# Designing a helical minibinder for H/ACA ribonucleoprotein complex subunit 2

The site studied here posed a problem of mixed chemistry. Isoleucine, leucine and proline side chains lay among acidic residues and exposed loops, so a binder had to cover nonpolar surface while accommodating the polar groups around it. The target was H/ACA ribonucleoprotein complex subunit 2 from Delphacidae, and the binder was a 90-residue helical miniprotein. All structures and binding effects described here were computed, not measured.

Target sequence: MEDVTIKQEPMDAEEMNGANVSIRDLSYDAKLKFVNAIAKPMADKKMSKKLLKLLKKAKSHSSKDSVRHSLKDVQRRLLRKEKGIVVLAGNVSPIDLYTHFPILCEENNVPYCFVPTRDDLGQAMGFSHMGPVCVLIKPEADYQELYDECWEKLKLLPTPV

Starting binder: PSERLRRLFRRNVRYYAERLRELVEAAKKSSNPEKAEKILAKFLRRVAKFKKNVIKVAKPESKKAFLKIFKKEMEEPLEALRKYRKRVRQ

Each round mutated the template, meaning the best binder so far, and was compared with it. Mutations always refer to the binder.

## Round 1: K35→I

K35→I was predicted to be neutral. In helix 2, the lysine had only grazed target D3, and isoleucine found no lasting partner, so little was at stake. The starting binder remained the template.

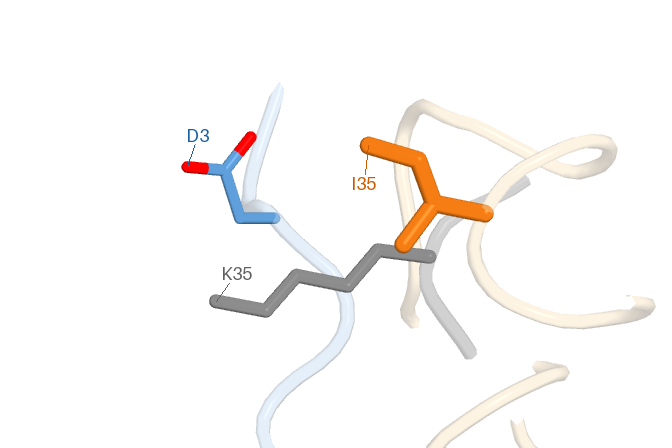
K35→I near target D3, with the old side chain gray, the new one orange and target residues blue. The close-ups each come from a single predicted structure, whose polar contacts are dashed; the text goes by what most predictions agree on, which may be fewer bonds.

## Round 2: L8→F, K29→H, S31→A

With L8→F, K29→H and S31→A, predicted binding was weaker, and the set was discarded. In helix 1, L8 had rested against target P102, I103 and E106; phenylalanine exchanged E106 for P160. Binder R11, N12 and R19 lost hydrogen bonds to the target backbone. Positions 29 and 31 hardly engaged the target, making the bulkier ring the likeliest cause.

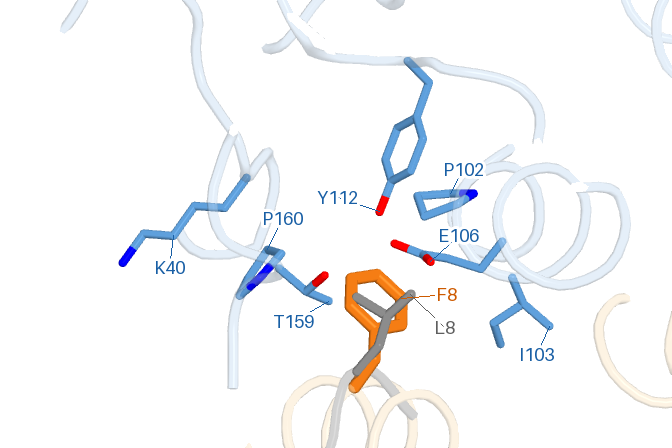
L8→F among target P102, I103, E106 and P160.

## Round 3: R11→K, R19→E, A27→I, A58→S

Together, R11→K, R19→E, A27→I and A58→S were predicted to be tolerated, leaving the template unchanged. Lysine at 11 stayed against target P160 and V161 but lost arginine's hydrogen bonds to the I38 and K40 backbone. Glutamate at 19 traded a backbone bond to target K7 for contact with I6, while positions 27 and 58 stayed peripheral. Those hydrogen bonds appeared dispensable.

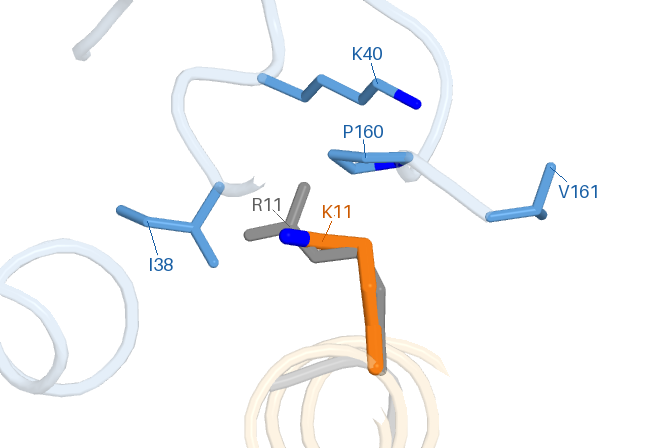
R11→K beside target I38, K40, P160 and V161.

## Round 4: R4→W, Y15→H, L23→V, A26→I

The helix 1 mutations R4→W, Y15→H, L23→V and A26→I were predicted to be deleterious and were dropped. Tryptophan hydrogen-bonded to target E106 but could not reproduce arginine's salt bridge. Histidine lost tyrosine's hydrogen bond to target E9 and its contact with A37. Positions 23 and 26 shifted from target I6 to V4. Any of these changes could have contributed.

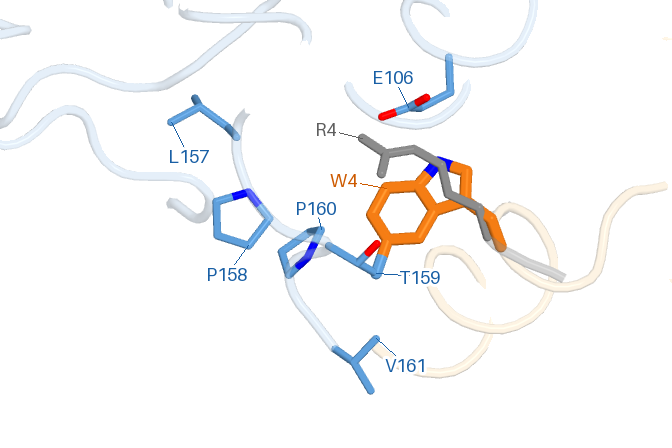
R4→W near target E106, T159 and P160.

## Round 5: S31→N

S31→N left predicted binding essentially unchanged and was not kept. This loop residue went from brushing target D3 to lying against M1, a contact at the chain's tip that apparently added little.

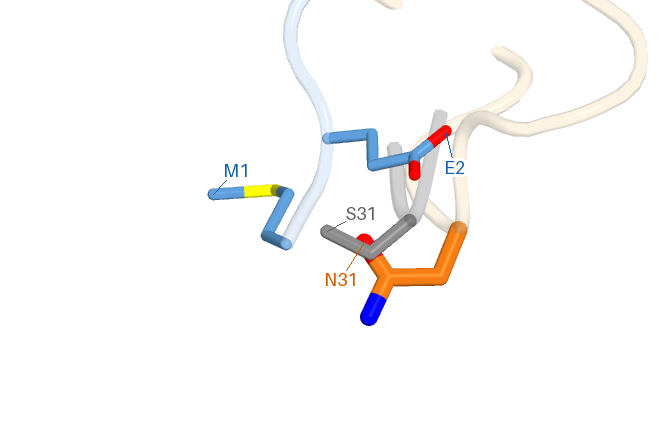
S31→N near target M1 and E2, with the old binder laid onto the new pose.

## Round 6: L5→F, Y15→R, S31→G, V54→F

Predicted binding was much weaker after L5→F, Y15→R, S31→G and V54→F, so the template stood. The variant could not be placed reliably, leaving its contacts unknown. Previously, L5 had met target I103, E106 and E107, Y15 had covered A37, I38 and I95, and V54 had touched H100. Crowding by the new rings, or charge beside a nonpolar patch, might have been responsible.

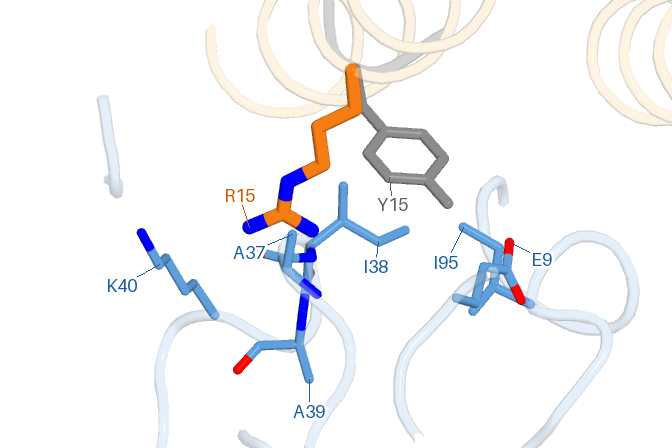
Y15→R near target E9, A37, I38 and I95, with the variant laid onto the earlier design's pose.

## Round 7: R4→V, S31→L, V57→D, F66→Y

R4→V, S31→L, V57→D and F66→Y were predicted to be severely damaging as a group and were rejected. Valine at 4 gave up the salt bridge to target E106. Aspartate at 57 left target Q75, H100 and L104 for L79, and nearby binder K59 lost its hydrogen bonds to E107. Tyrosine at 66 only skimmed target I103, and leucine at 31 had no stable contact. Putting a carboxylate in a largely nonpolar niche was plausibly costly.

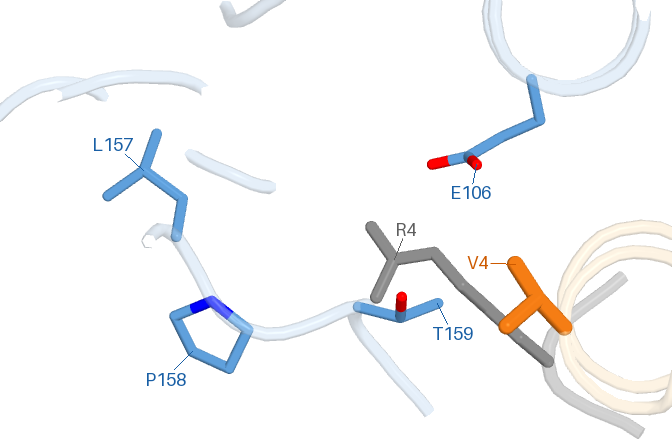
R4→V beside target E106 and T159.

## Round 8: R7→Q, R11→F, K49→R

R7→Q, R11→F and K49→R made predicted binding stronger, and this variant became the template. Phenylalanine replaced arginine's backbone hydrogen bonds with packing against target I38 and K40, while retaining P160 and V161. Binder R4 gained a bond to the target L157 backbone. Since positions 7 and 49 made only glancing contacts, the ring covering nonpolar loop surface was the likeliest contributor, although it was not tested alone.

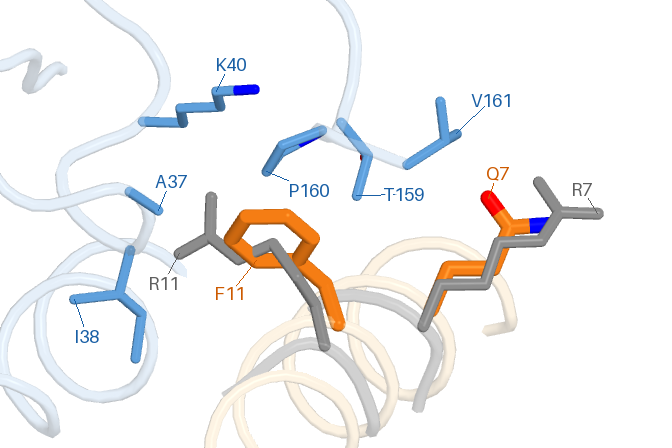
R11→F and R7→Q near target I38, K40, T159, P160 and V161.

## Round 9: R49→W, V54→D, V57→I

In helix 2, R49→W, V54→D and V57→I were predicted to be deleterious, and none was retained. Tryptophan settled against target D96 and L97. Aspartate at 54 moved from target H100 to I103, placing charge against hydrocarbon, while isoleucine at 57 exchanged Q75 for I103. Binder R4, Y16 and K59 each lost hydrogen bonding, perhaps reflecting a poorer overall fit.

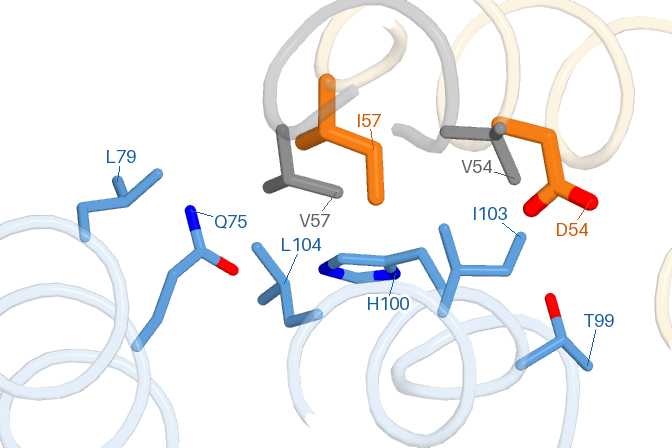
V57→I and V54→D near target Q75, H100, I103 and L104.

## Round 10: Q7→N, R10→L, K59→E, K83→E

The combination Q7→N, R10→L, K59→E and K83→E was predicted to be advantageous and supplied the next template. In the loop after helix 2, K59 had sat near the like-charged target K81. Glutamate formed a salt bridge there and kept the backbone hydrogen bond to E107, despite approaching that residue's negative charge. Asparagine at 7 bonded to target T159, while positions 10 and 83 remained out of contact. Charge reversal at 59 offered a plausible, unisolated explanation.

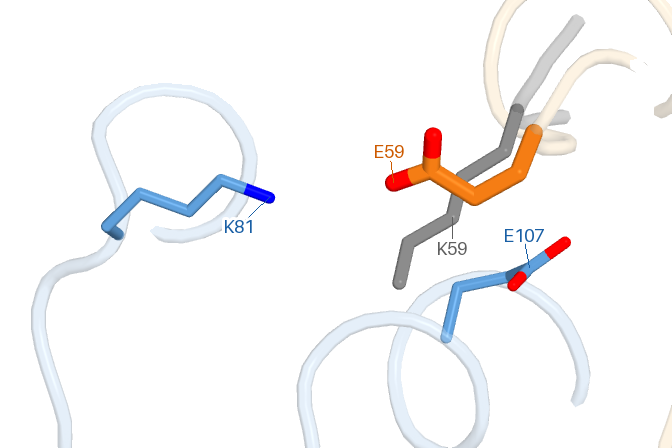
K59→E with target K81 and E107.

## Round 11: N12→H, R19→V, K35→Y, S62→M

N12→H, R19→V, K35→Y and S62→M were predicted to be neutral overall and were not adopted. Histidine moved from target I38 to T99 and P102, and valine reached I6. Tyrosine lost contact with target M1, and methionine gave up serine's hydrogen bond to E107. Gains and losses may have cancelled.

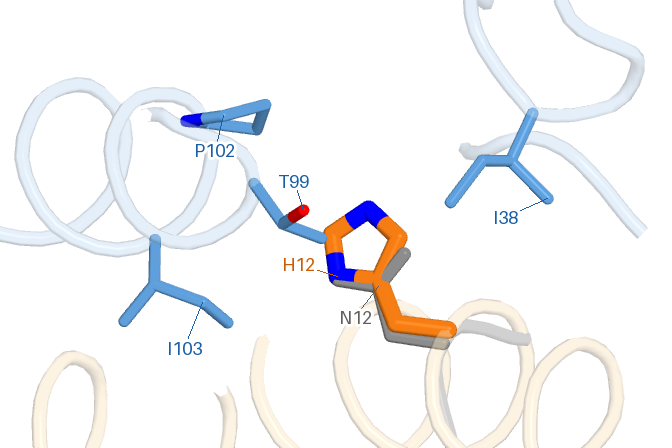
N12→H among target I38, T99, P102 and I103.

## Round 12: V57→H

V57→H alone made predicted binding far weaker, so valine stayed. Valine had nestled among target Q75, H100 and L104. Histidine hydrogen-bonded to Q75 and reached L79 but left H100, while contacts of distant binder R4 and N7 were lost. The niche seemed to suit a compact nonpolar group, and the new hydrogen bond did not compensate.

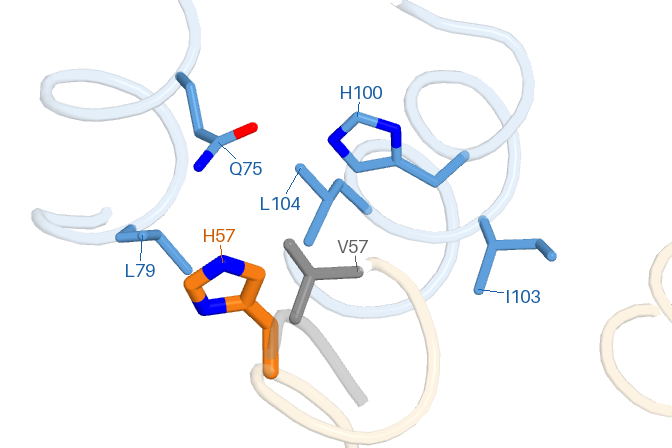
V57→H among target Q75, L79, H100 and L104.

## Round 13: R19→M, S30→A, V54→M

Predicted binding held steady with R19→M, S30→A and V54→M, as did the template. Methionine at 19 lay along target I6 and E9, and position 30 remained marginal. Methionine at 54 added target H100 to valine's I103 contact, suggesting room for a flexible nonpolar chain but no clear reward.

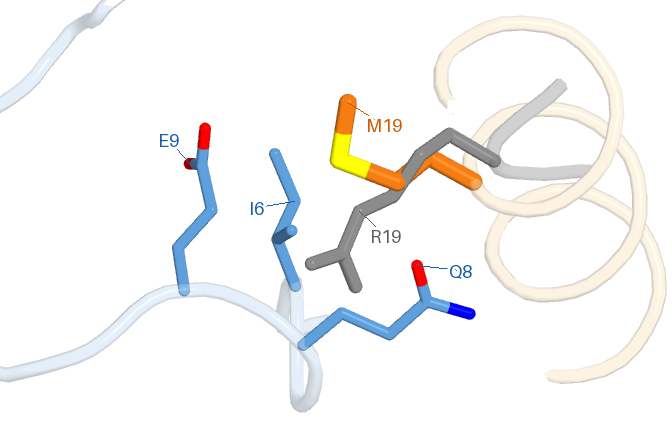
R19→M beside target I6, Q8 and E9.

## Round 14: Y15→I, S31→K, F50→L

Y15→I, S31→K and F50→L were predicted to be strongly deleterious and were abandoned. Isoleucine still met target I38 and added A37, while positions 31 and 50 made only faint contacts before and after. Binder Y16 lost its hydrogen bond to target T99, and R4 and N7 also lost contacts. These changes did not readily explain so large a decline.

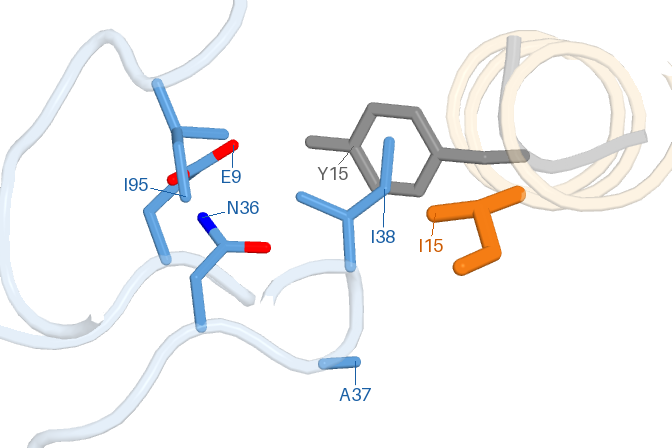
Y15→I near target A37, I38 and I95.

## Round 15: F9→H, K35→F, I39→V

F9→H, K35→F and I39→V were predicted to be tolerated but did not displace the template. Position 9 still touched target I103, position 35 still touched M1, and valine at 39 engaged V4 more firmly. Largely preserved contacts fitted the unchanged prediction.

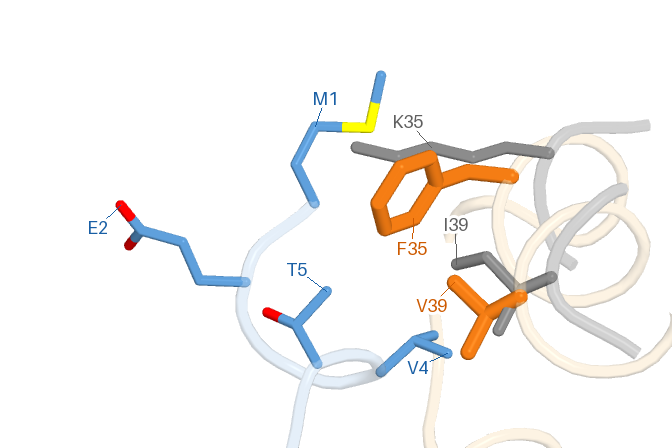
K35→F and I39→V near target M1 and V4.

## Round 16: L8→F, V54→K, K56→F

After L8→F, V54→K and K56→F, predicted binding was much weaker, and the variant was set aside. Phenylalanine at 8 additionally reached target P41 and Y112, and phenylalanine at 56 met H100 and I103. However, the binder shifted, lysine at 54 lost target I103, and binder V57 left H100 and L104. The new contacts apparently came at the expense of the original fit.

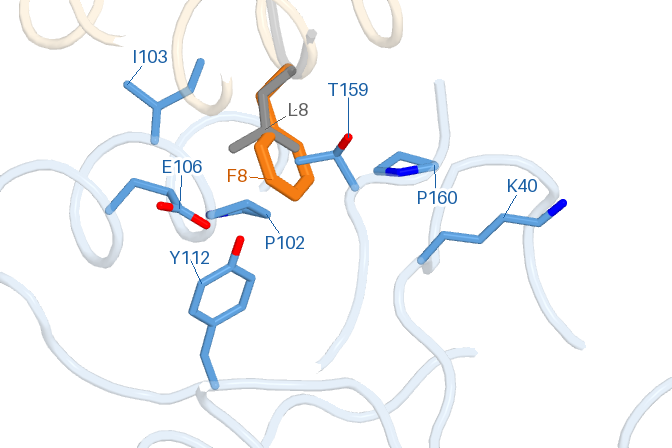
L8→F among target P102, I103, E106, Y112 and P160.

## Round 17: N12→L

N12→L was predicted to be beneficial and was carried forward. Asparagine had touched target I38, whereas leucine spanned I38 and I103. Neighboring binder Y15 gained packing with target A37 and I95, and Y16 with T99, although N7 lost its bond to T159. Replacing an amide with a similarly sized hydrocarbon probably suited the space between the isoleucines.

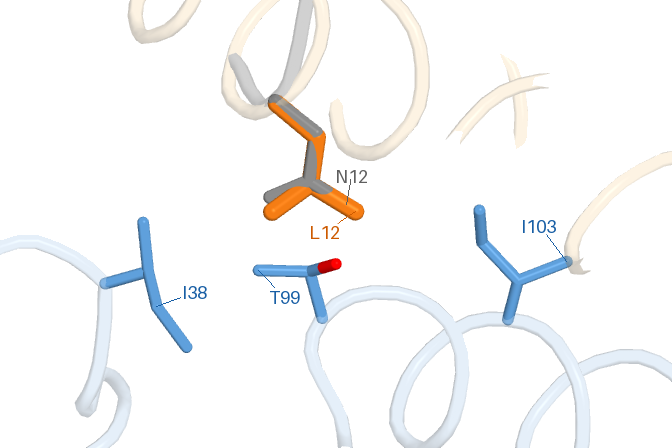
N12→L near target I38, T99 and I103.

## Round 18: K63→R

K63→R was predicted to be neutral and was not kept. Neither side chain at this helix 3 position engaged the target, and the charge was conserved. Binder Y16 lost packing with target D96, without evident cost.

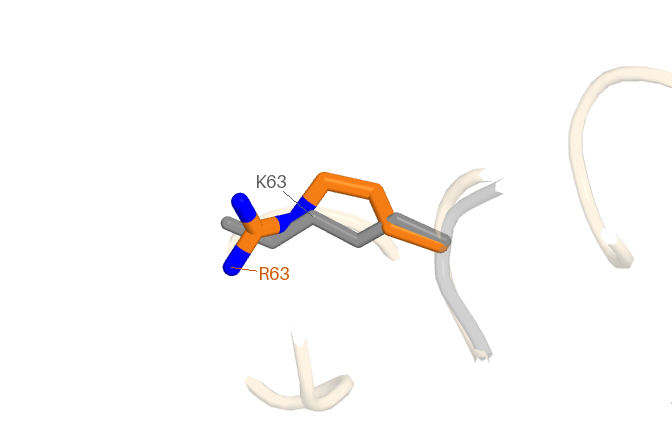
K63→R, with no target residue close enough to be drawn.

## What the target wanted from a binder

The best design came from round 17. It carried R7→N, R10→L, R11→F, N12→L, K49→R, K59→E and K83→E, with a confidently modelled interface and far stronger predicted binding than the start.

Final binder: PSERLRNLFLFLVRYYAERLRELVEAAKKSSNPEKAEKILAKFLRRVARFKKNVIKVAEPESKKAFLKIFKKEMEEPLEALREYRKRVRQ

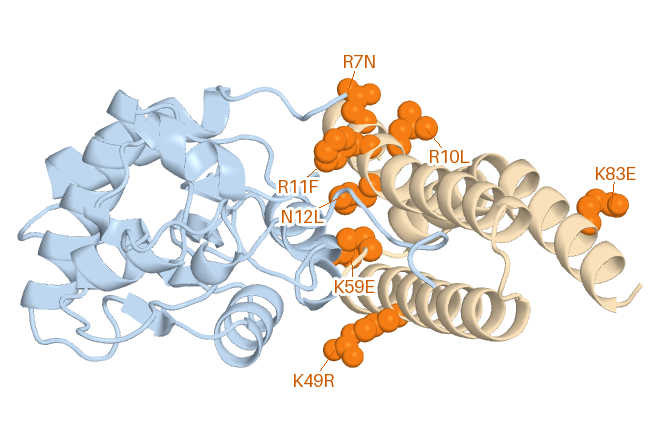
The final complex, with the target pale blue, the binder pale orange and side chains differing from the start as orange spheres.

The predictions favored a nonpolar face on helix 1, with binder L5, L8 and L12 around target I103, F11 against I38 and P160, and Y15 over A37, I38 and I95. On helix 2, they favored compact V57 against target H100 and L104, and valine or methionine at 54. Polar partners surrounded this core: binder R4 paired with target E106, Y16 with D96 and T99, R46 with E9 and D96, and E59 with K81.

The predictions argued against histidine at 57 and, less directly because other mutations accompanied them, against phenylalanine at 8, charge at 54 or 57, and replacing R4 or Y15. Changes facing the target's N-terminal segment offered little predicted gain. Overall, they favored side chains matched in size and polarity to their surroundings over simply adding contacts.